# A helical minibinder against Mini-ribonuclease 3

The target was Mini-ribonuclease 3 from a Clostridiales bacterium.

Target sequence: MSCKASAPALAYLGDAVITLFARRFLLSLGIENPAVCSEESLLFVTATAQSAAYENIKDTLTQKEADIYRLGRNAKLTTPKSSTPLEYHRATGFEAIFGYLDSIGDTARAKELFSLAYSGVMEYIRTRHMVSYEINEAL

Starting binder: NEELKELFRRVERLVDRGDFDEAIRELERALDGVKEGRYAESPKERREIRQRLVLRFAKVMFLRRRARRAAAAAQ

Here is the predicted structure of the unmutated complex.
């Protein structure tokens, strides 16, 4: 199935996909307070976080995924009027990969890349969540 | 924030030497400090500093895991 959407449109879709995966992950740990979920989600959805996440998977991308990343990274239409940091461009390319995979229905690959890209962040949150459970149970 | 900049410089030096466990301990202490109000003067700044610390922590954990796998393969 060929993708017809522009790279900026794929990045827009990818933002929603990543947000959904992050929220599902947090809920799976029993984190139900919306304010806590919002705070933890910043480790997934910000340009700084996504630029870092890209570095973890850049060498595992298929040729098509790498091409989509580059199109999203190079999309000038998403830049602010002032100079835009490298992180913003890299985040846009990263999001475009997820938008692309979603647009072609490859949920399994999208989940695989999400888990690889955020494995360190997820490990950090799991560790903190386990401590929170123990503290809450003692109270 | 000069204290936070110095912390990141210390972490970078530790990572460059392969002292990943110590780098992680430094970051853990810093994250505890953020919870106690260190480094930040507002709730917004606190959230931003926490994010930077956690992302660096996650990266150092990646580097340590990679180094451990390389050492295991060499044996």
């Amino acid at each position: 199935m060929s993708c017809k959407a522009s790279a900026p449109a794929l990045a827009y879709l990818g933002d929603a996909v990543i947000t959904l995966f992050a929220r599902r992950f947090l809920l799976s740990l029993g984190i139900e307070n919306p304010a806590v979920c919002s705070e933890e989600s910043l480790l997934f959805v910000t340009a700084t976080a996504q630029s870092a996440a890209y570095e973890n998977i850049k060498d595992t991308l298929t040729q098509k995924e790498a091409d989509i990343y580059r199109l999203g990274r190079n999309a000038k239409l998403t830049t602010p009027k002032s100079s835009t940091p490298l992180e913003y461009h890299r985040a846009t390319g990263f999001e475009a990969i997820f938008g692309y995979l979603d647009s072609i229905g490859d949920t399994a690959r999208a989940k695989e890349l999400f888990s690889l890209a955020y494995s360190g962040v997820m490990e950090y949150i799991r560790t903190r969540h386990m401590v929170s459970y123990e503290i809450n149970e003692a109270l | 924030n000069e204290e936070l900049k110095e912390l990141f410089r210390r972490v970078e030096r530790l990572v460059d030497r392969g002292d990943f466990d110590e780098a992680i301990r430094e970051l853990e202490r810093a994250l505890d400090g953020v919870k106690e109000g260190r480094y930040a003067e507002s709730p917004k700044e606190r959230r931003e500093i926490r994010q930077r610390l956690v992302l660096r922590f996650a990266k150092v954990m990646f580097l340590r895991r990679r180094a451990r796998r390389a050492a295991a393969a060499a044996q």

All structures and mutation effects here came from computation, and none was measured in an experiment.

## Helix 1 and the face of helix 3

The first variant was K5R, in binder helix 1, where K5 had no consistent contact with the target. It was predicted to bind about as well as the starting design, which remained the current lead. R5 found no partner either, as might be expected of a conservative swap away from the interface.

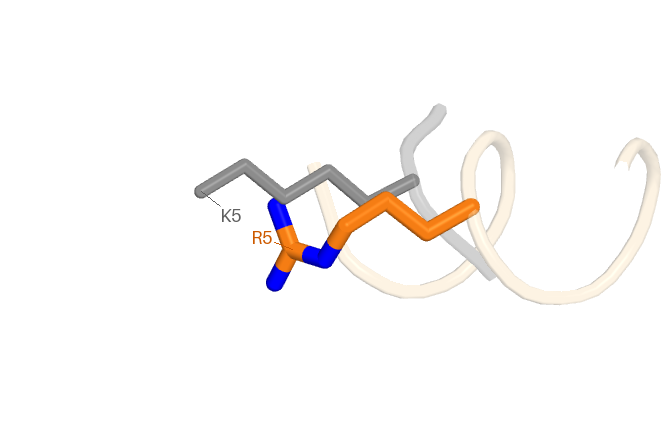
Close-up of K5R, with the old side chain gray and the new one orange; target residues, blue in close-ups, are too distant to appear here. The close-ups each come from a single predicted structure, whose polar contacts are dashed; a bond that most other predictions lack is treated as absent in the text.

L55E changed a helix 3 leucine that rested against the target's T48 and A49. Relative to the current lead, it seemed to strongly disfavor complex formation in the model. No reliable binding arrangement emerged. Burying a carboxylate costs it its surrounding water, and these small target residues probably offered little in return.

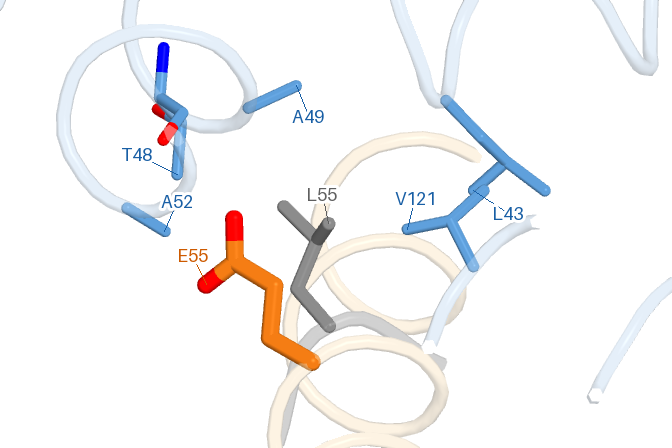
L55E beside target residues L43, T48, A49, A52 and V121.

R50L, A58P and F62L came together in helix 3. R50 had formed a salt bridge with the target's E40, A58 had sat against its G120 and V121, and F62 against its N56. The predicted outcome was a far less stable complex, with no dependable placement of the binder. Proline breaks a helix's backbone hydrogen bonding and was an obvious suspect, though losing the salt bridge could also have mattered.

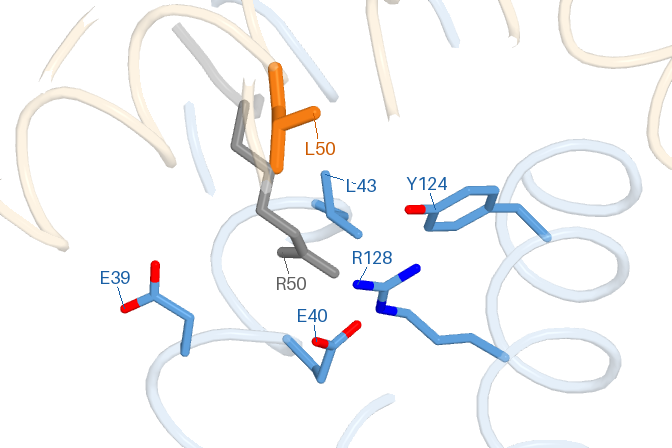
R50L, laid onto the earlier design's pose, near target E39, E40, L43, Y124 and R128.

The next variant combined R47N, R50Y and F62N, replacing binder residues that touched the target's E39, E40 and N56, respectively. By the calculations, it appeared to compromise binding. N47 lay against target L42, while Y50 spread over E39, E40, L43 and Y124 and hydrogen-bonded to E40. N62 only grazed N56, and the binder's M61 lost touch with target E123. The tyrosine's broad contact may not have repaid the removal of positive charge beside an acidic patch.

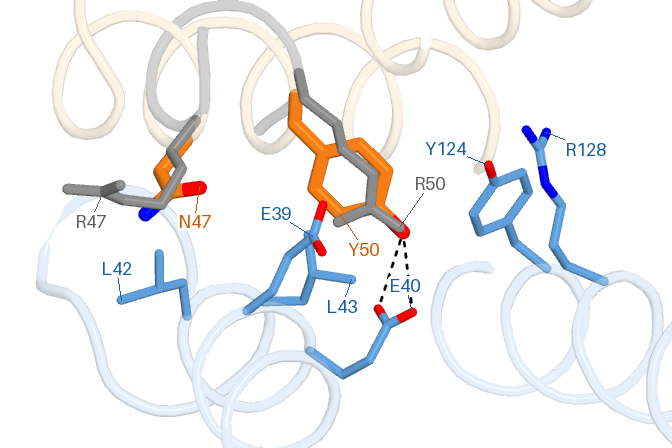
R50Y and R47N with target E39, E40, L42, L43 and Y124.

## Helix 2 and the polar contacts of helix 3

K35I was paired with Q51D. In helix 2, K35 sat near the target's like-charged R128, while Q51 in helix 3 hydrogen-bonded to target T46 and the backbone of L42. This variant was predicted to lose affinity, and its binding mode was uncertain. Any relief of repulsion may have been outweighed by the aspartate, which is shorter than glutamine and cannot donate a hydrogen bond to a backbone carbonyl.

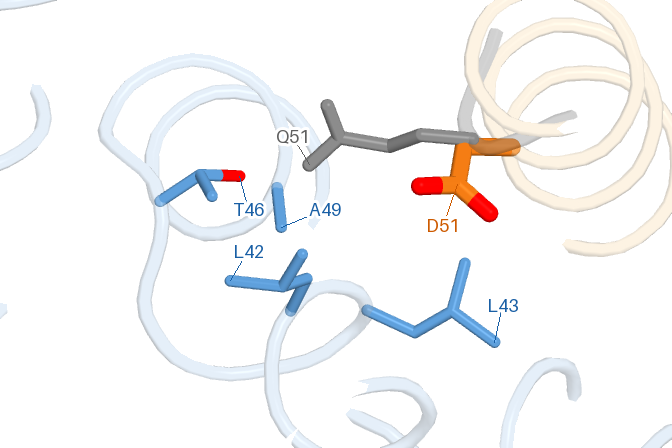
Q51D near target L42, L43, T46 and A49.

L31F, K35L and F62W altered the binder's helix 2 contact with target Y124, the lysine near R128 and the ring against N56. In the model, this binder fell far short of the current lead and had no well-defined position on the target. Enlarging the side chains at 31 and 62 could have crowded the interface, but no mutation was isolated.

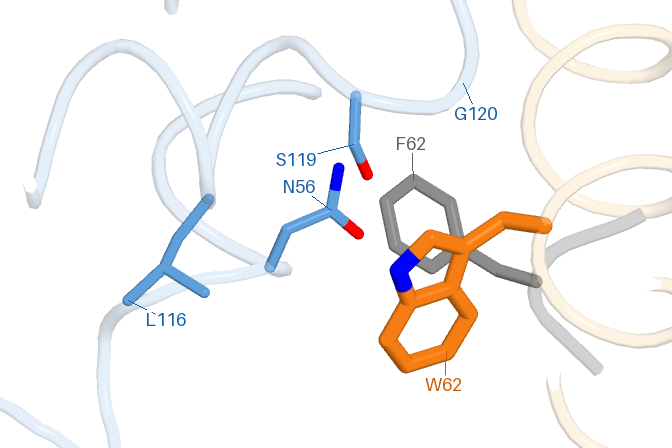
F62W with target N56, L116, S119 and G120.

Q51R, on its own, replaced the glutamine that bonded to the target's L42 backbone and T46. The prediction was that it favored complex formation, and it became the current lead. R51 formed a salt bridge with target E39 and lay along L42 and L43, and the binder's L55 now also touched L43. Arginine probably suited the site because its hydrocarbon stem could cover the leucines while its charged tip reached the glutamate.

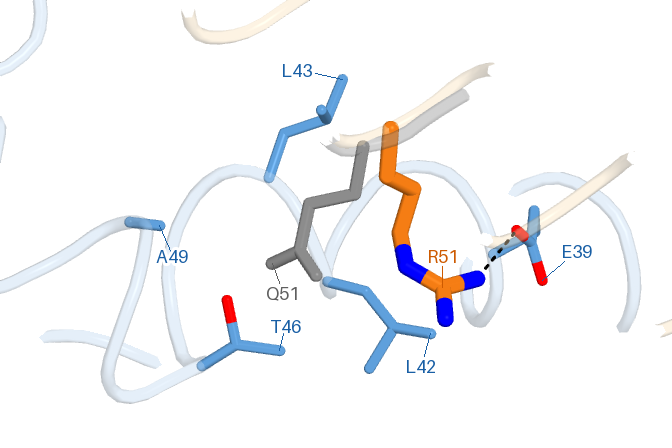
Q51R among target E39, L42, L43, T46 and A49.

R47E, F62H and R65T were then added to that design. R47 had a salt bridge with the target's E39, F62 touched its N56, and R65 only brushed its S119 and E123. The computed effect was a large destabilization, leaving no trustworthy structure of the complex. Reversing the charge beside E39 plausibly turned attraction into repulsion, although the other mutations may have contributed.

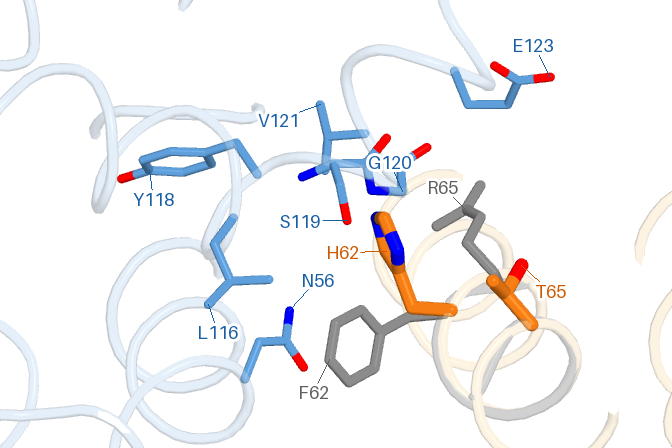
F62H and R65T, laid onto the earlier design's pose, near target N56, S119, G120 and E123.

## Side chains around the target's L43 and Y124

E28F changed a helix 2 glutamate that had no lasting contact with the target. According to the model, it appeared to weaken binding, so it was not kept. F28 made only glancing contact with target Y124. Perhaps the ring remained too exposed to justify replacing a soluble, helix-friendly residue.

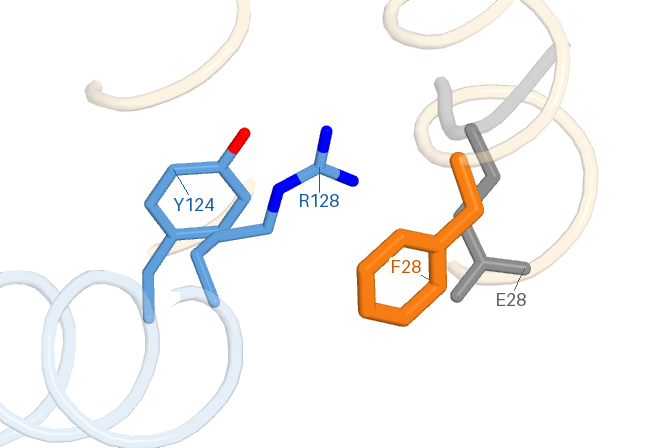
E28F with target Y124 and R128.

L55A trimmed the binder leucine that now touched the target's L43, T48 and A49. The variant was expected to lose much of its affinity, and it could not be placed reliably. With no charge introduced this time, the result suggested that the leucine's nonpolar bulk itself mattered.

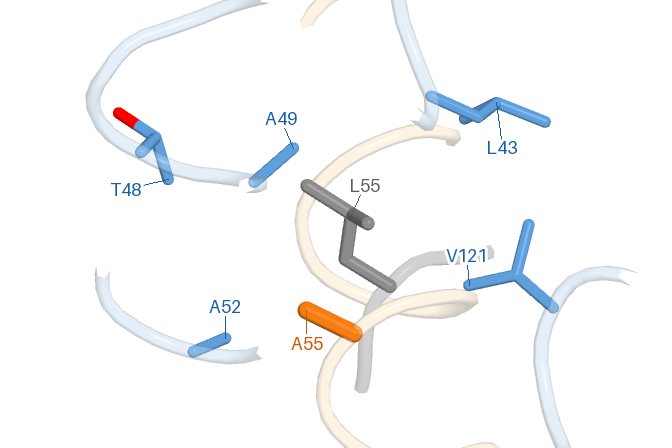
L55A near target L43, T48, A49, A52 and V121.

E28W and A58Y put aromatic rings at the unengaged position 28 and at the alanine facing the target's G120 and V121. This binder was predicted to perform far worse than the current lead, with no settled binding geometry. Where a helix lies close against a glycine there is usually little spare room, so Y58 was the likelier problem, though it was not tested alone.

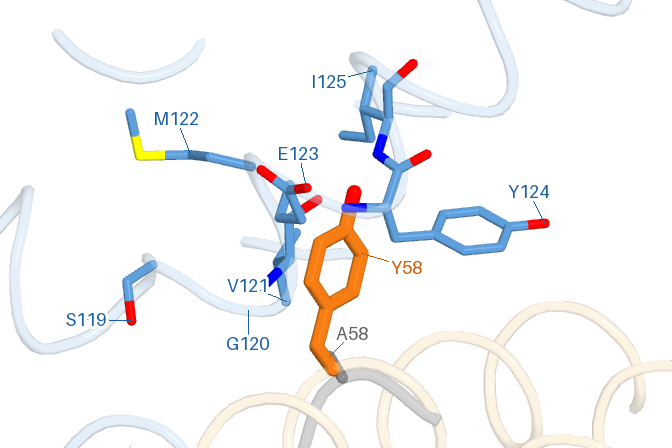
A58Y, laid onto the earlier design's pose, against the target stretch from S119 to I125.

R50H and L55V changed the binder's salt bridge to target E40 and its leucine over L43, T48 and A49. Compared with the current lead, the pair seemed to strongly disfavor the modelled complex, and no convincing arrangement was found. Histidine is mostly uncharged at neutral pH, and valine reaches less far than leucine. Either could have hurt, and the shorter side chain at 55 echoed L55A.

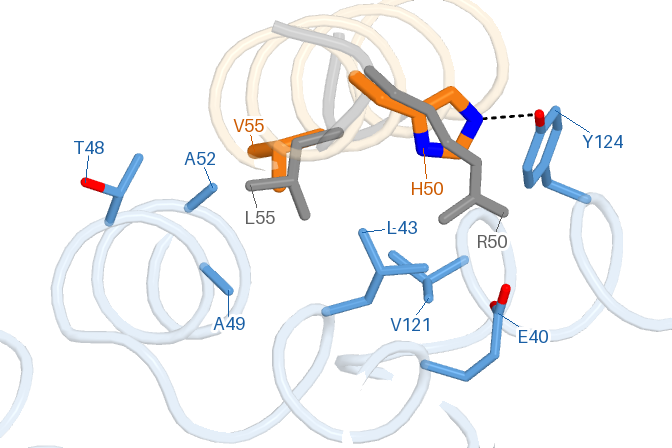
L55V and R50H with target E40, L43, T48, A49 and Y124.

V54Y enlarged a helix 3 valine that touched both L43 and Y124 of the target. The predicted result was a greatly destabilized complex whose structure was unclear. Valine probably already filled the space between those residues, leaving nowhere for a ring.

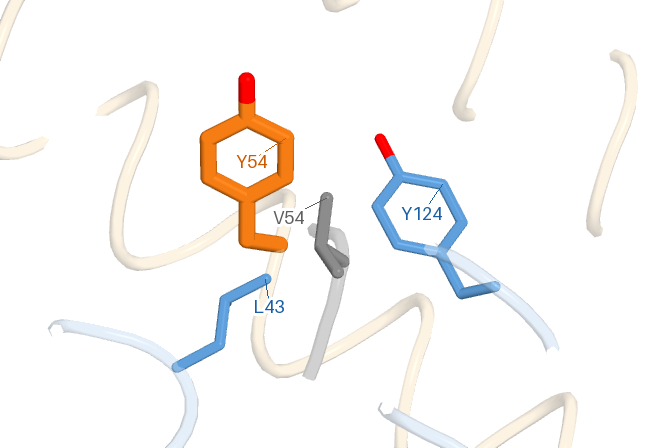
V54Y beside target L43 and Y124.

## The later turns of helix 3 and the adjoining helix 2

R56K, F57A and F62K came next. The binder's R56 had no regular partner on the target, while F57 leaned on target Y124 and F62 on target N56. In the calculations, binding appeared severely compromised, and the binder had no credible placement. Stripping the nonpolar cover from Y124 was a plausible cause, as was the new charge at 62.

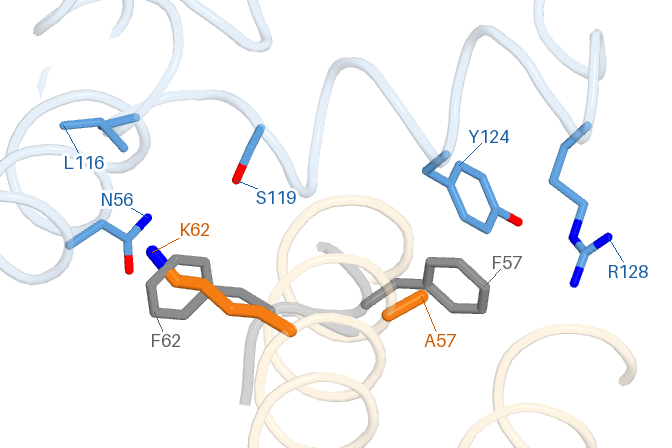
F62K and F57A with target N56, L116, S119 and Y124.

F62V changed only the ring that lay against the target's N56. This variant was predicted to gain affinity and became the current lead, retaining Q51R. V62 still touched target N56, the binder's R65 gained a hydrogen bond to target S119, and its R66 gained one to the N56 backbone. A compact nonpolar residue may have let this end of the helix settle more closely. Earlier substitutions at 62, some also smaller than phenylalanine, had all come with other mutations, so their individual effects were unknown.

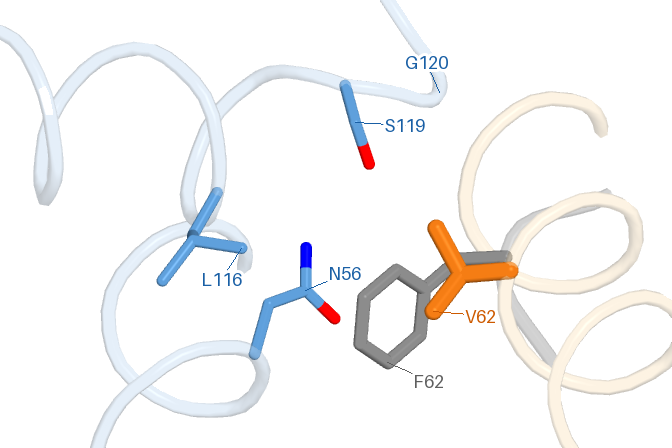
F62V near target N56, L116, S119 and G120.

L31V, V34N and F57I were tried together. L31 and F57 both touched the target's Y124, while V34 in helix 2 had no persistent target contact. The resulting binder outperformed the current lead in predicted binding, and all three mutations were carried forward. V31 now only skimmed Y124, I57 kept its contact, and the binder's M61 joined it against the tyrosine. N34 remained unengaged. Slimmer neighbors may have fitted better around Y124, but the credit could not be divided.

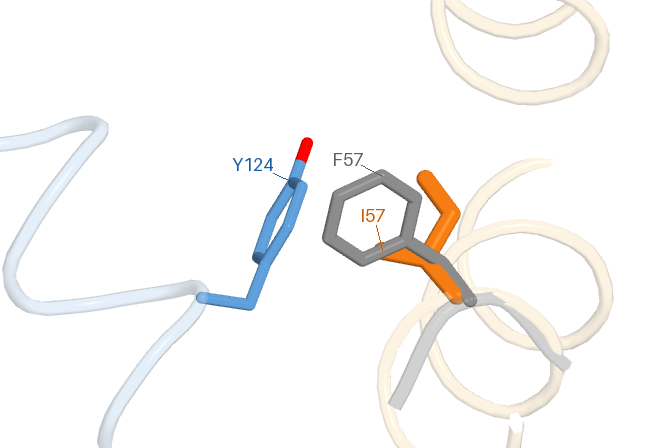
F57I beside target Y124.

E28F was then combined with R51L. By now E28 lightly touched the target's Y124, and R51 still bridged to its E39 while lying along L42 and L43. Relative to the current lead, the pair seemed to favor complex formation in the model, and both were kept. F28 rested against target Y124 and T127, and L51 against L43 and T48. The binder's D32 gained a salt bridge with target R128, and its R50 gained one with E39. Meanwhile, binder R47 let go of E39 and L55 lost contact with L43.

E28F alone had been predicted to hurt in an earlier background. The smaller residues at 31 and 57 may have opened room for its ring, or R51L may have supplied the gain, with R50 taking over the pairing to E39.

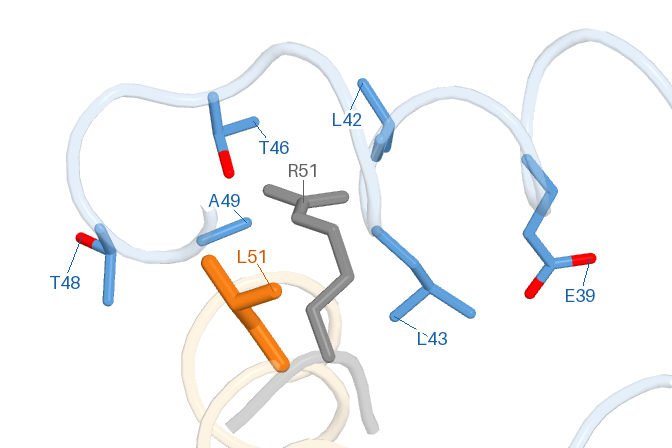
R51L with target E39, L42, L43, T46, T48 and A49.

## The interface as a whole

That variant was the best overall, carrying E28F, L31V, V34N, R51L, F57I and F62V. Its predicted binding was far better than the starting design's, and its interface was modelled with confidence.

Final binder: NEELKELFRRVERLVDRGDFDEAIRELFRAVDGNKEGRYAESPKERREIRLRLVLRIAKVMVLRRRARRAAAAAQ

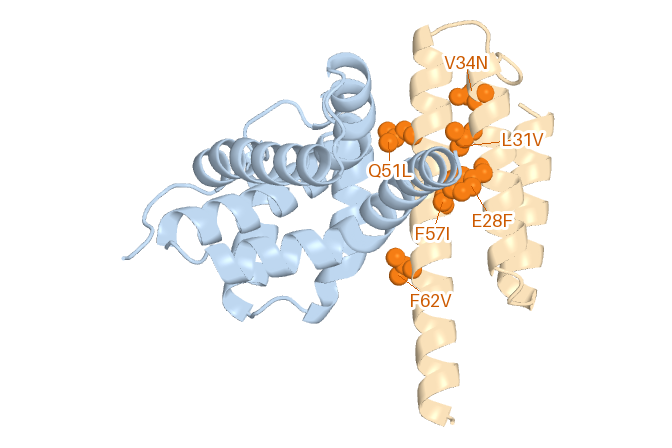
The whole final complex, with the target pale blue, the binder pale orange and the side chains that differ from the start as orange spheres.

The predictions favored a closely fitted nonpolar face on binder helix 3. It needed leucine at 55 over the target's T48 and A49, and a small residue such as valine at 54 between L43 and Y124. Alanine at 58 suited the close approach to G120 and V121. Position 51 did well with arginine or, alongside F28, leucine, both of which offered hydrocarbon to target L43. The binder's F28, I57 and M61 surrounded target Y124. Valine was preferred to phenylalanine at 62, although it was not among the final design's main contacts.

Around that core, the models favored complementary charges: binder R50 with the target's E39 and E40, R64 and R65 with its E123, and D32 with its R128. R65 also hydrogen-bonded to target S119.

The clearest things to avoid were glutamate or alanine at binder position 55 and a bulky ring at 54. Combined mutations also argued, less firmly, against proline or tyrosine at 58, acidic residues at 47 or 51, and removing the charge at 50. An aromatic residue at 28 was favored only together with changes elsewhere in the interface.